Scientist: The target is a rubrerythrin family protein, possibly just one domain of it.
Target sequence: MSDTEDGLKEAFAGESQARNKYEAYSRKAEEDGFTQVAKLFKAASEAERVHAKNHFENLDAINNTDENLKDAIEGEKFEHEDMYPKFVEAAKEEGEDGALESFLYAMEVEKVHEILYKDALEAVENDEDLQEKDIWVCQICGNTVRGEAPDPCPICGYPKKKFDKVEL
Starting binder, a 69-residue minibinder: QFSNELLLNLFRFRNMIEFFLKEVKEAGGDDEEYFEKQYIELKEEFFDVMRKFLPDEDEIQEIWDFLMQ

Computed backbone of the complex, before any changes:
């Protein structure tokens, strides 16, 4: 039913937003000394992740890895070519330097992601995986690097210690 | 007015300068030779990068002075 499909899409978006909100609230509650409330926010965040996953599965949106890579590439390209440039221009006009900084970081990192996903797609289309390497994510700007974390981050300038290694 | 690339670099150097100044303050006068070398290298890198965007050396110096205050 088209109303059900619309509902699944809307719920997926809302649950995905709630997941990130509750994760941030959990960190703040912990900083404020409310450890049990932090736990509750963390648990709610995990529940929203499960809801979002179930809705996404019912949309039949998870396909083969090559198809998912093509979808990811298209999304990253749209974000840095169309979406973020508009937000950047608005933030410049409005003098919102904090938002401008965060939009510029995201836009630059999405270019990096597009390249990384294209490399991955090439490998998968040859029935291969990427070469085994560590992957690092800068916790300030989101920069993503395969191999060794740089010092400092070439996008935001924060020191190497701000990179976290990705673990499965 | 400013390109996105120039703005990204300005934010990057602002952050690098803020961390440098914080480290100097935390050292309380220790390691003076190390920090003098770091200052020179940071300033040289800032000017090298900014020359790609800004032909006026006086403008680059004004931005440096602003970020260092």
């Amino acid at each position: 039913m088209s109303d059900t499909e619309d509902g699944l899409k809307e719920a997926f978006a809302g649950e995905s937003q709630a997941r990130n909100k509750y994760e941030a609230y959990s960190r703040k509650a912990e900083e404020d000394g409310f450890t049990q409330v932090a736990k509750l926010f963390k648990a709610a965040s995990e529940a929203e992740r499960v809801h979002a996953k179930n809705h996404f599965e019912n949309l039949d949106a998870i396909n083969n890895t090559d198809e998912n890579l093509k979808d990811a590439i298209e999304g990253e390209k749209f974000e840095h070519e169309d979406m973020y440039p508009k937000f950047v221009e608005a933030a410049k006009e409005e003098g919102e330097d904090g938002a401008l900084e965060s939009f510029l970081y995201a836009m630059e990192v999405e270019k990096v992601h597009e390249i990384l996903y294209k490399d991955a797609l090439e490998a998968v289309e040859n029935d291969e995986d990427l070469q085994e390497k560590d992957i690092w994510v800068c916790q300030i700007c989101g920069n993503t690097v395969r191999g060794e974390a740089p010092d400092p981050c070439p996008i935001c300038g924060y020191p190497k210690k701000k990179f976290d290694k990705v673990e499965l | 007015q400013f390109s996105n690339e120039l703005l990204l670099n300005l934010f990057r150097f602002r952050n690098m300068i803020e961390f440098f100044l914080k480290e100097v303050k935390e050292a309380g006068g220790d390691d003076e030779e190390y920090f003098e070398k770091q200052y020179i290298e940071l300033k040289e890198e800032f000017f090298d990068v900014m020359r790609k965007f800004l032909p006026d050396e006086d403008e680059i110096q004004e931005i440096w002075d602003f970020l260092m205050q």
Structures and outcomes alike are computed here; no label rests on a laboratory measurement.
The first variant is L7->Y/F19->V/M50->L, with 7 and 19 on the binder's helix 1 and 50 on helix 2. How does it fare against the start?

Colleague: It is predicted to bind more tightly, so it becomes the reference. L7 touches only the target's K92, while Y7 also reaches L100 and L104. V19 keeps F19's contacts with Y158 and P159, and position 50 has no steady target contact before or after. The larger, aromatic Y7 probably helps by covering more of the target, but the three mutations are not separated.

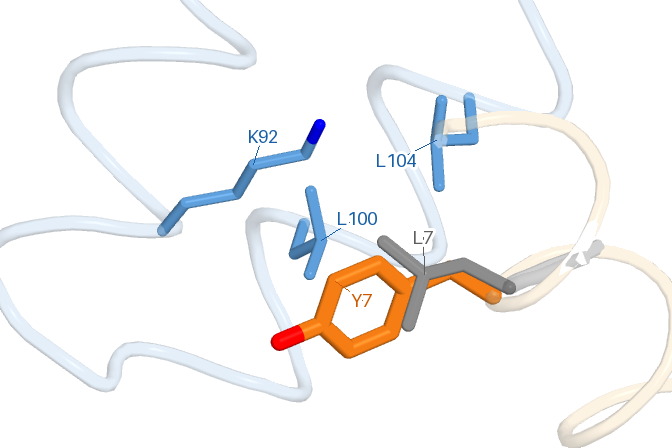
Close-up of L7->Y, with the old side chain in gray, the new one in orange and target residues K92, L100 and L104 in blue. Only one of the repeated predictions is pictured each time, with dashes for its possible hydrogen bonds; the text follows the consensus of the predictions, so the two can differ.

Scientist: Next, F11->W/R12->Y, neighbors on helix 1. What happens?

Colleague: Predicted affinity falls sharply, and the reference stays. F11 sits against the target's L100, E101 and L104, and R12 against I155, C156 and G157. With both replaced, the model finds no dependable placement for the binder, so there are no new contacts to interpret. Tryptophan's extra bulk may not fit at 11, but this pair can't prove it.

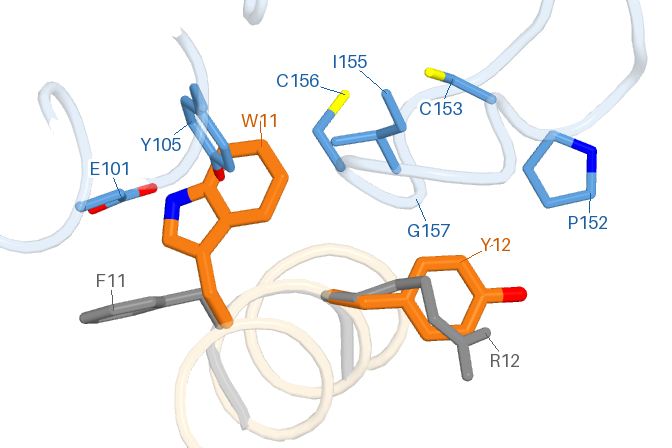
Close-up of F11->W/R12->Y, the variant laid onto the earlier design's pose, with target residues E101, Y105, P152, C153, I155, C156 and G157.

Scientist: And R14->K/M16->R, also on helix 1?

Colleague: This one is disfavored by the calculation, and is not carried forward. Yet K14 keeps the salt bridge to the target's E101, and R16 still touches G157 as M16 does. The visible losses are elsewhere: Y7 leaves L104 and R12 leaves I155. Those may contribute, but the contacts don't say which mutation is responsible.

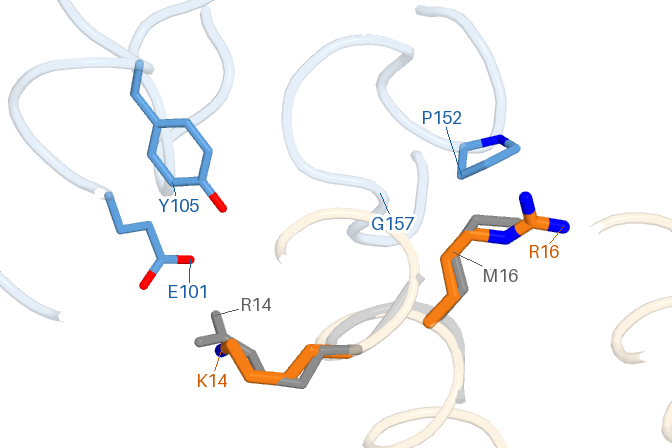
Close-up of R14->K/M16->R, with target residues E101, Y105, P152 and G157.

Scientist: Then R12->Y/M16->R/Q38->E, where 38 is on helix 2.

Colleague: Predicted binding is essentially unchanged, so the reference stands. Y12 gives up R12's contact with the target's I155 and gains P154, keeping C156 and G157. R16 adds P152 to G157. Position 38 has no steady target contact either way, and Y7 loses L104. Gains and losses may simply offset each other.

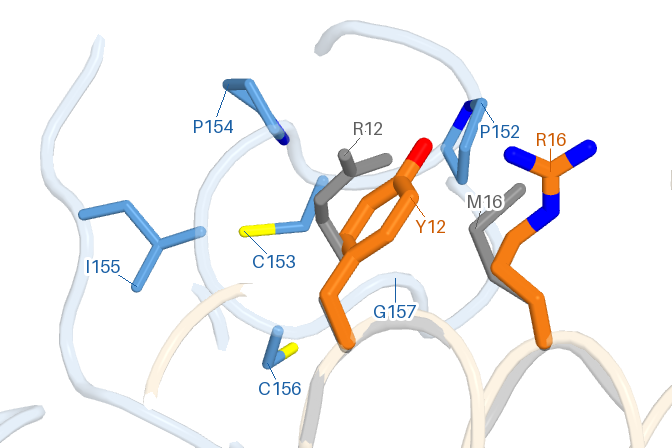
Close-up of R12->Y/M16->R, with target residues P152, C153, P154, I155, C156 and G157.

Scientist: What about R12->Y/R14->K?

Colleague: It comes out far behind in the prediction and is dropped. The modelled complex has no trustworthy arrangement, so the fate of R12's loop contacts and R14's salt bridge to the target's E101 can't be read. Both Y12 and K14 keep contacts in other variants, so the contacts leave this result unexplained.

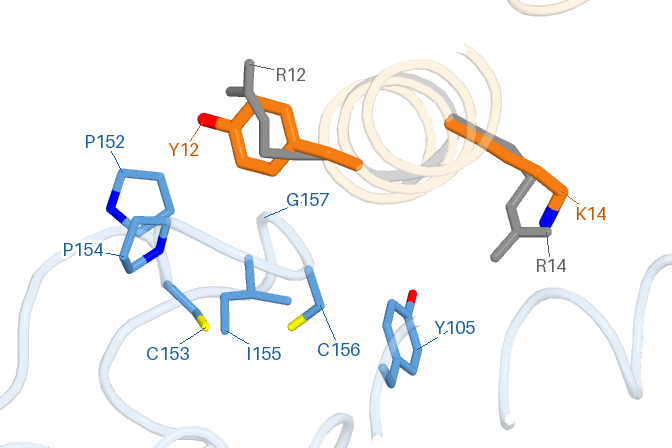
Close-up of R12->Y/R14->K, the variant laid onto the earlier design's pose, with target residues Y105, P152, C153, P154, I155, C156 and G157.

Scientist: Now R12->G/V19->I?

Colleague: Predicted binding is reduced, and the reference stays. R12 rests on the target's I155, C156 and G157; G12 loses I155 and only grazes the other two. I19 keeps Y158 but loses P159. Glycine has no side chain to cover the loop, which probably hurts, though I19 may share the blame.

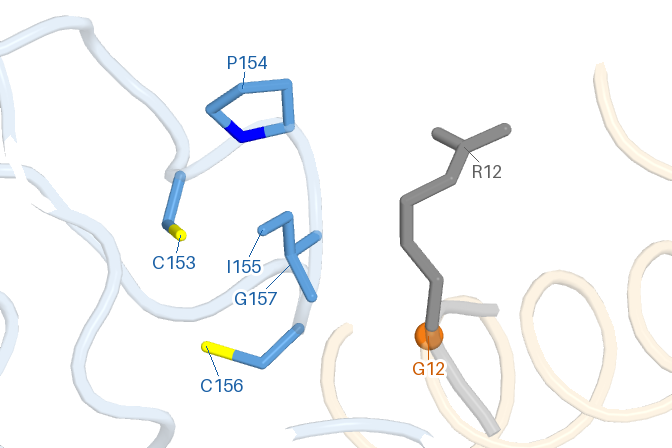
Close-up of R12->G, with target residues C153, P154, I155, C156 and G157.

Scientist: And R12->Y/K22->E, with 22 further along helix 1?

Colleague: The calculation favors it, and it becomes the new reference. Y12 trades the target's I155 for P154 and holds C156 and G157, while Y7 loses L104. Position 22 has no steady target contact with either residue. An aromatic ring generally sits well against proline and glycine, a likely part of the gain, but the share owed to K22->E is unknown.

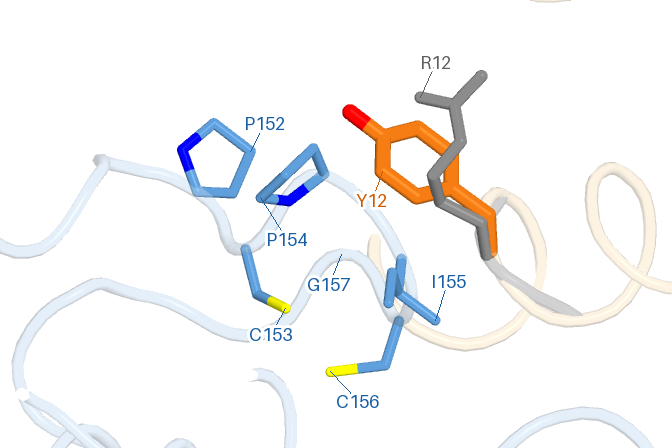
Close-up of R12->Y, with target residues P152, C153, P154, I155, C156 and G157.

Scientist: On that background, M16->R/E18->K, both on helix 1?

Colleague: Predicted affinity rises again, and this variant is the reference from here on. M16 touches only the target's G157; the longer R16 reaches P152 as well, which may be what helps. Position 18 has just a marginal contact with Y158, as glutamate or as lysine, so its contribution is unclear.

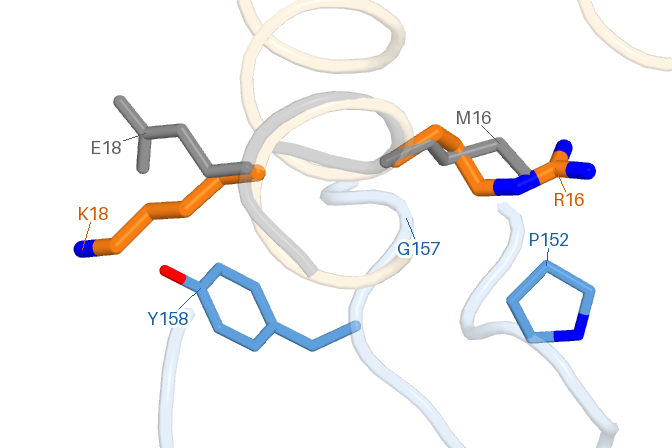
Close-up of M16->R/E18->K, with target residues P152, G157 and Y158.

Scientist: Q1->Y/F2->L/Y12->F takes in the loop before helix 1. Its outcome?

Colleague: It is predicted to bind much more weakly, and the reference holds. Position 1 has no steady contact beforehand, F2 makes a hydrogen bond to the target's K92 through its backbone, and Y12 covers P154, C156 and G157. The variant has no reliable modelled placement, so none of these can be followed. Y12->F removes only a hydroxyl, but with three mutations together its cost can't be singled out.

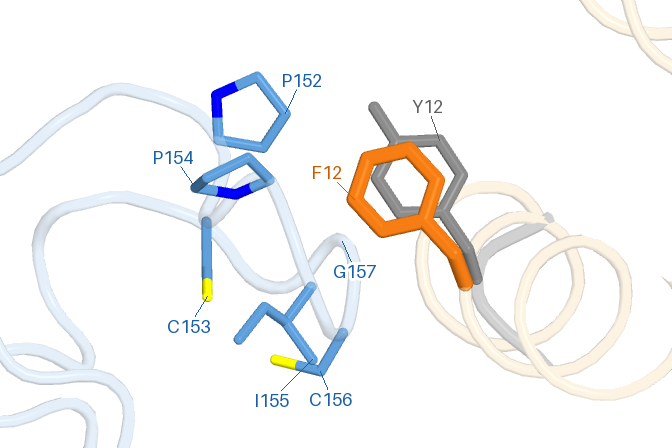
Close-up of Y12->F, the variant laid onto the earlier design's pose, with target residues P152, C153, P154, I155, C156 and G157.

Scientist: How about Q1->T/Y7->F/Y12->E?

Colleague: Far behind in the prediction, so it is set aside. F7 keeps Y7's contacts with the target's K92 and L100, and position 1 stays without a steady one. E12 retains C156 but loses P154 and G157, and R16 loses P152. Swapping a ring for a smaller, charged side chain probably uncovers the loop, making Y12->E the likelier culprit, though not a proven one.

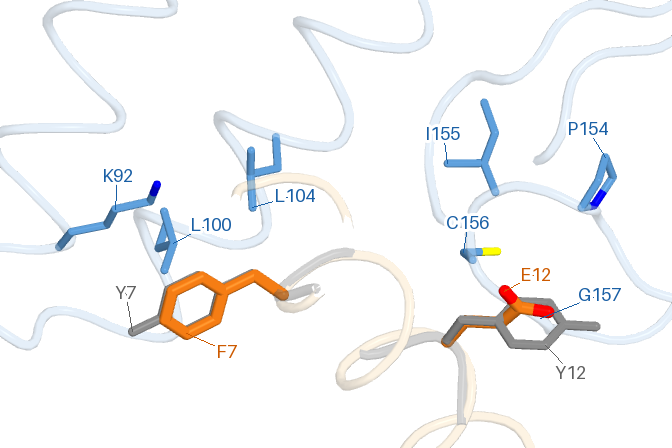
Close-up of Y12->E and Y7->F, with target residues K92, L100, L104, P154, I155, C156 and G157.

Scientist: And Y7->W/Y12->D?

Colleague: The calculation strongly disfavors it; the reference is kept. W7 holds the target's L100 but drops K92. D12 keeps only C156 of Y12's contacts, and R16 again loses P152. Aspartate is short and charged, so it likely covers the loop poorly, but W7 may also add to the cost.

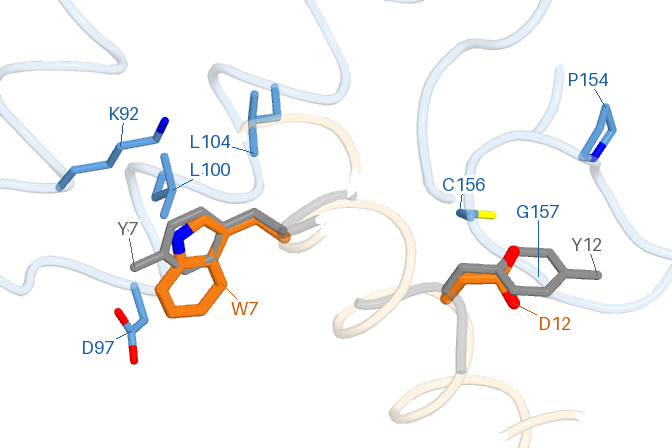
Close-up of Y12->D and Y7->W, with target residues K92, D97, L100, L104, P154, C156 and G157.

Scientist: Next, F11->L/R16->N.

Colleague: Predicted affinity falls, and nothing is carried over. F11 spans the target's L100, E101 and L104; L11 touches E101 and Y105 instead. N16 only grazes P152 and G157, which R16 holds firmly. Y7 gains L104 and Y12 gains P152, but L8 loses Y105 and Y12 loses C156. Both new side chains are smaller, which may leave the surface less well covered.

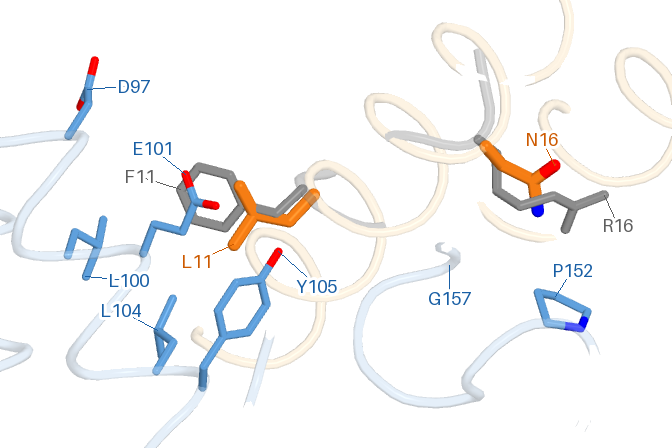
Close-up of F11->L/R16->N, with target residues D97, L100, E101, L104, Y105, P152 and G157.

Scientist: L8->F/F11->I, then?

Colleague: Predicted binding is greatly reduced, and the reference stays. L8 lies against the target's L104, Y105 and E108; F8 keeps E108, adds I155 and loses the others. I11 contacts E101 and Y105, giving up F11's hold on L100 and L104. Both mutations take greasy contact away from the target's leucines, a plausible reason for the drop.

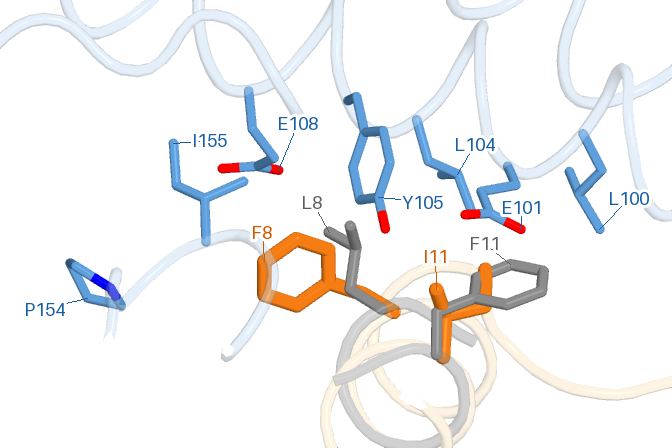
Close-up of F11->I and L8->F, with target residues L100, E101, L104, Y105, E108, P154 and I155.

Scientist: What does Y7->F/Y12->L do?

Colleague: It is predicted to bind far more weakly and is not kept. The whole binder shifts in the model. F7 keeps the target's K92 but not L100, and L12 leaves the loop for L104 and Y105. L8 gains V88, while F11 and R14 both pick up D97, R14 by a salt bridge. In exchange, F2's backbone hydrogen bond to K92 is lost, as are N4's contact with L104 and L8's with Y105. Leucine lacks the ring that sits on the loop, which may be why the old placement isn't held.

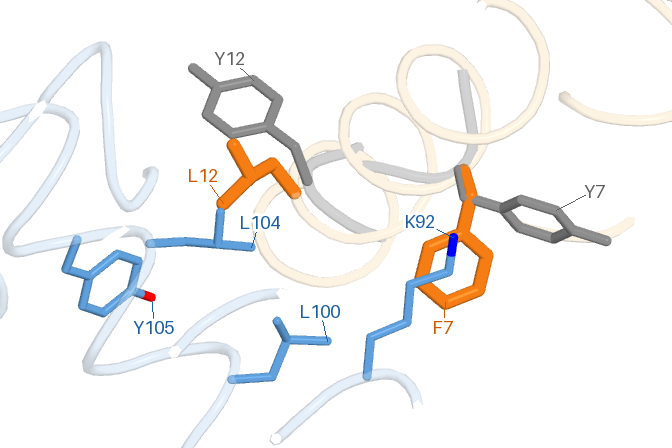
Close-up of Y12->L and Y7->F, the old binder laid onto the new pose, with target residues K92, L100, L104 and Y105.

Scientist: And F11->N/R16->G?

Colleague: It falls well short of the reference, which remains. N11 hydrogen-bonds to the target's E101 and Y105 but loses F11's contacts with L100 and L104. G16 only brushes G157 and no longer touches P152. Y7 gains L104 and Y12 gains P152, without rescuing the result. A polar side chain facing leucines is a likely cost, with R16->G possibly adding to it.

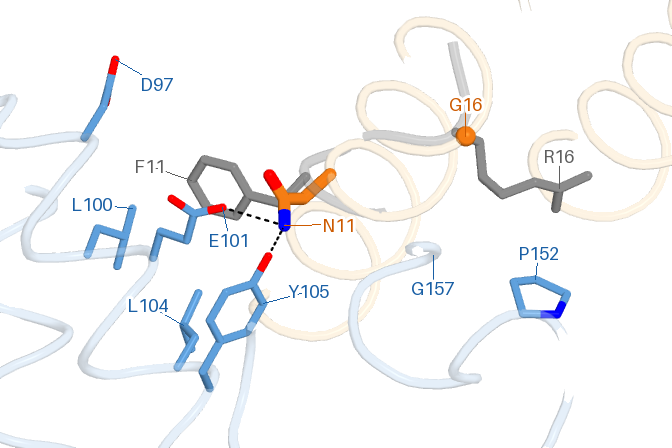
Close-up of F11->N/R16->G, with target residues D97, L100, E101, L104, Y105, P152 and G157.

Scientist: Y7->F/R14->V/R16->Q?

Colleague: This variant comes out behind, so the reference is unchanged. F7 keeps the target's K92 and L100. V14 has no steady contact where R14 has its salt bridge with E101, and Q16 swaps R16's contacts with P152 and G157 for a hydrogen bond to G157's backbone. Valine carries no charge to pair with E101, a probable part of the loss.

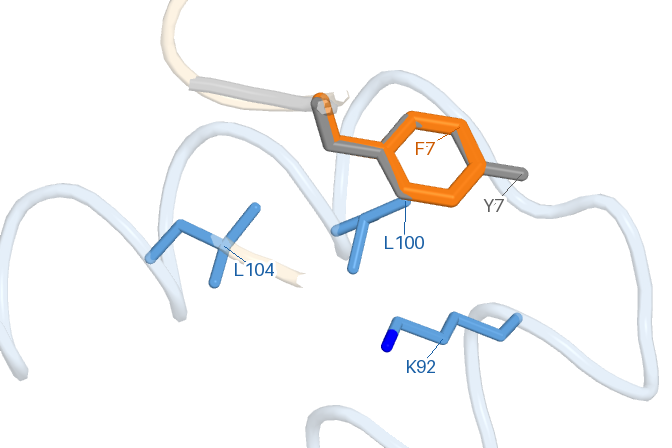
Close-up of Y7->F, with target residues K92, L100 and L104.

Scientist: Which design does that leave as the best?

Colleague: The variant that brought in M16->R/E18->K, predicted to bind far better than the start.
Final design: QFSNELYLNLFYFRNRIKVFLEEVKEAGGDDEEYFEKQYIELKEEFFDVLRKFLPDEDEIQEIWDFLMQ

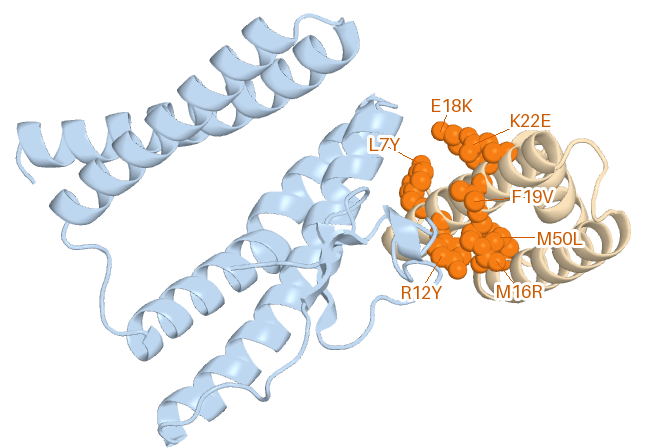
The whole final complex, target in pale blue and binder in pale orange, with the side chains that differ from the start as orange spheres.

Scientist: So what does this target want from a binder?

Colleague: The predictions favor one helix that covers two surfaces. Against the target's helices, around L100 and L104, they favor greasy side chains: F11 and L8. Every replacement tried at 11 (W, L, I, N) sits in a weaker variant, though always with a partner mutation. Y7 suits the spot by K92 and L100; F and W there appear only in losing combinations, so their own cost is open.

Against the loop from P152 to G157, a broad aromatic at 12 is favored. Tyrosine is in both later references, though it also appears in failed combinations, while G, E, D, L and F all come with losses. R16 does well beside Y12, and N, G and Q there accompany weaker predictions; beside R12, R16 came with a loss. V19 serves at Y158 and P159.

For charge, keep R14 opposite E101. Lysine preserves that salt bridge, yet both variants carrying it score worse. F2's backbone and N4 bond to K92, and N15 bonds to Y105 and C156's backbone; N4 and N15 were never varied, so their importance is only inferred from contacts.

What to avoid, as far as the predictions show, is a small or acidic residue at 12, a polar one at 11, and the loss of positive charge at 14.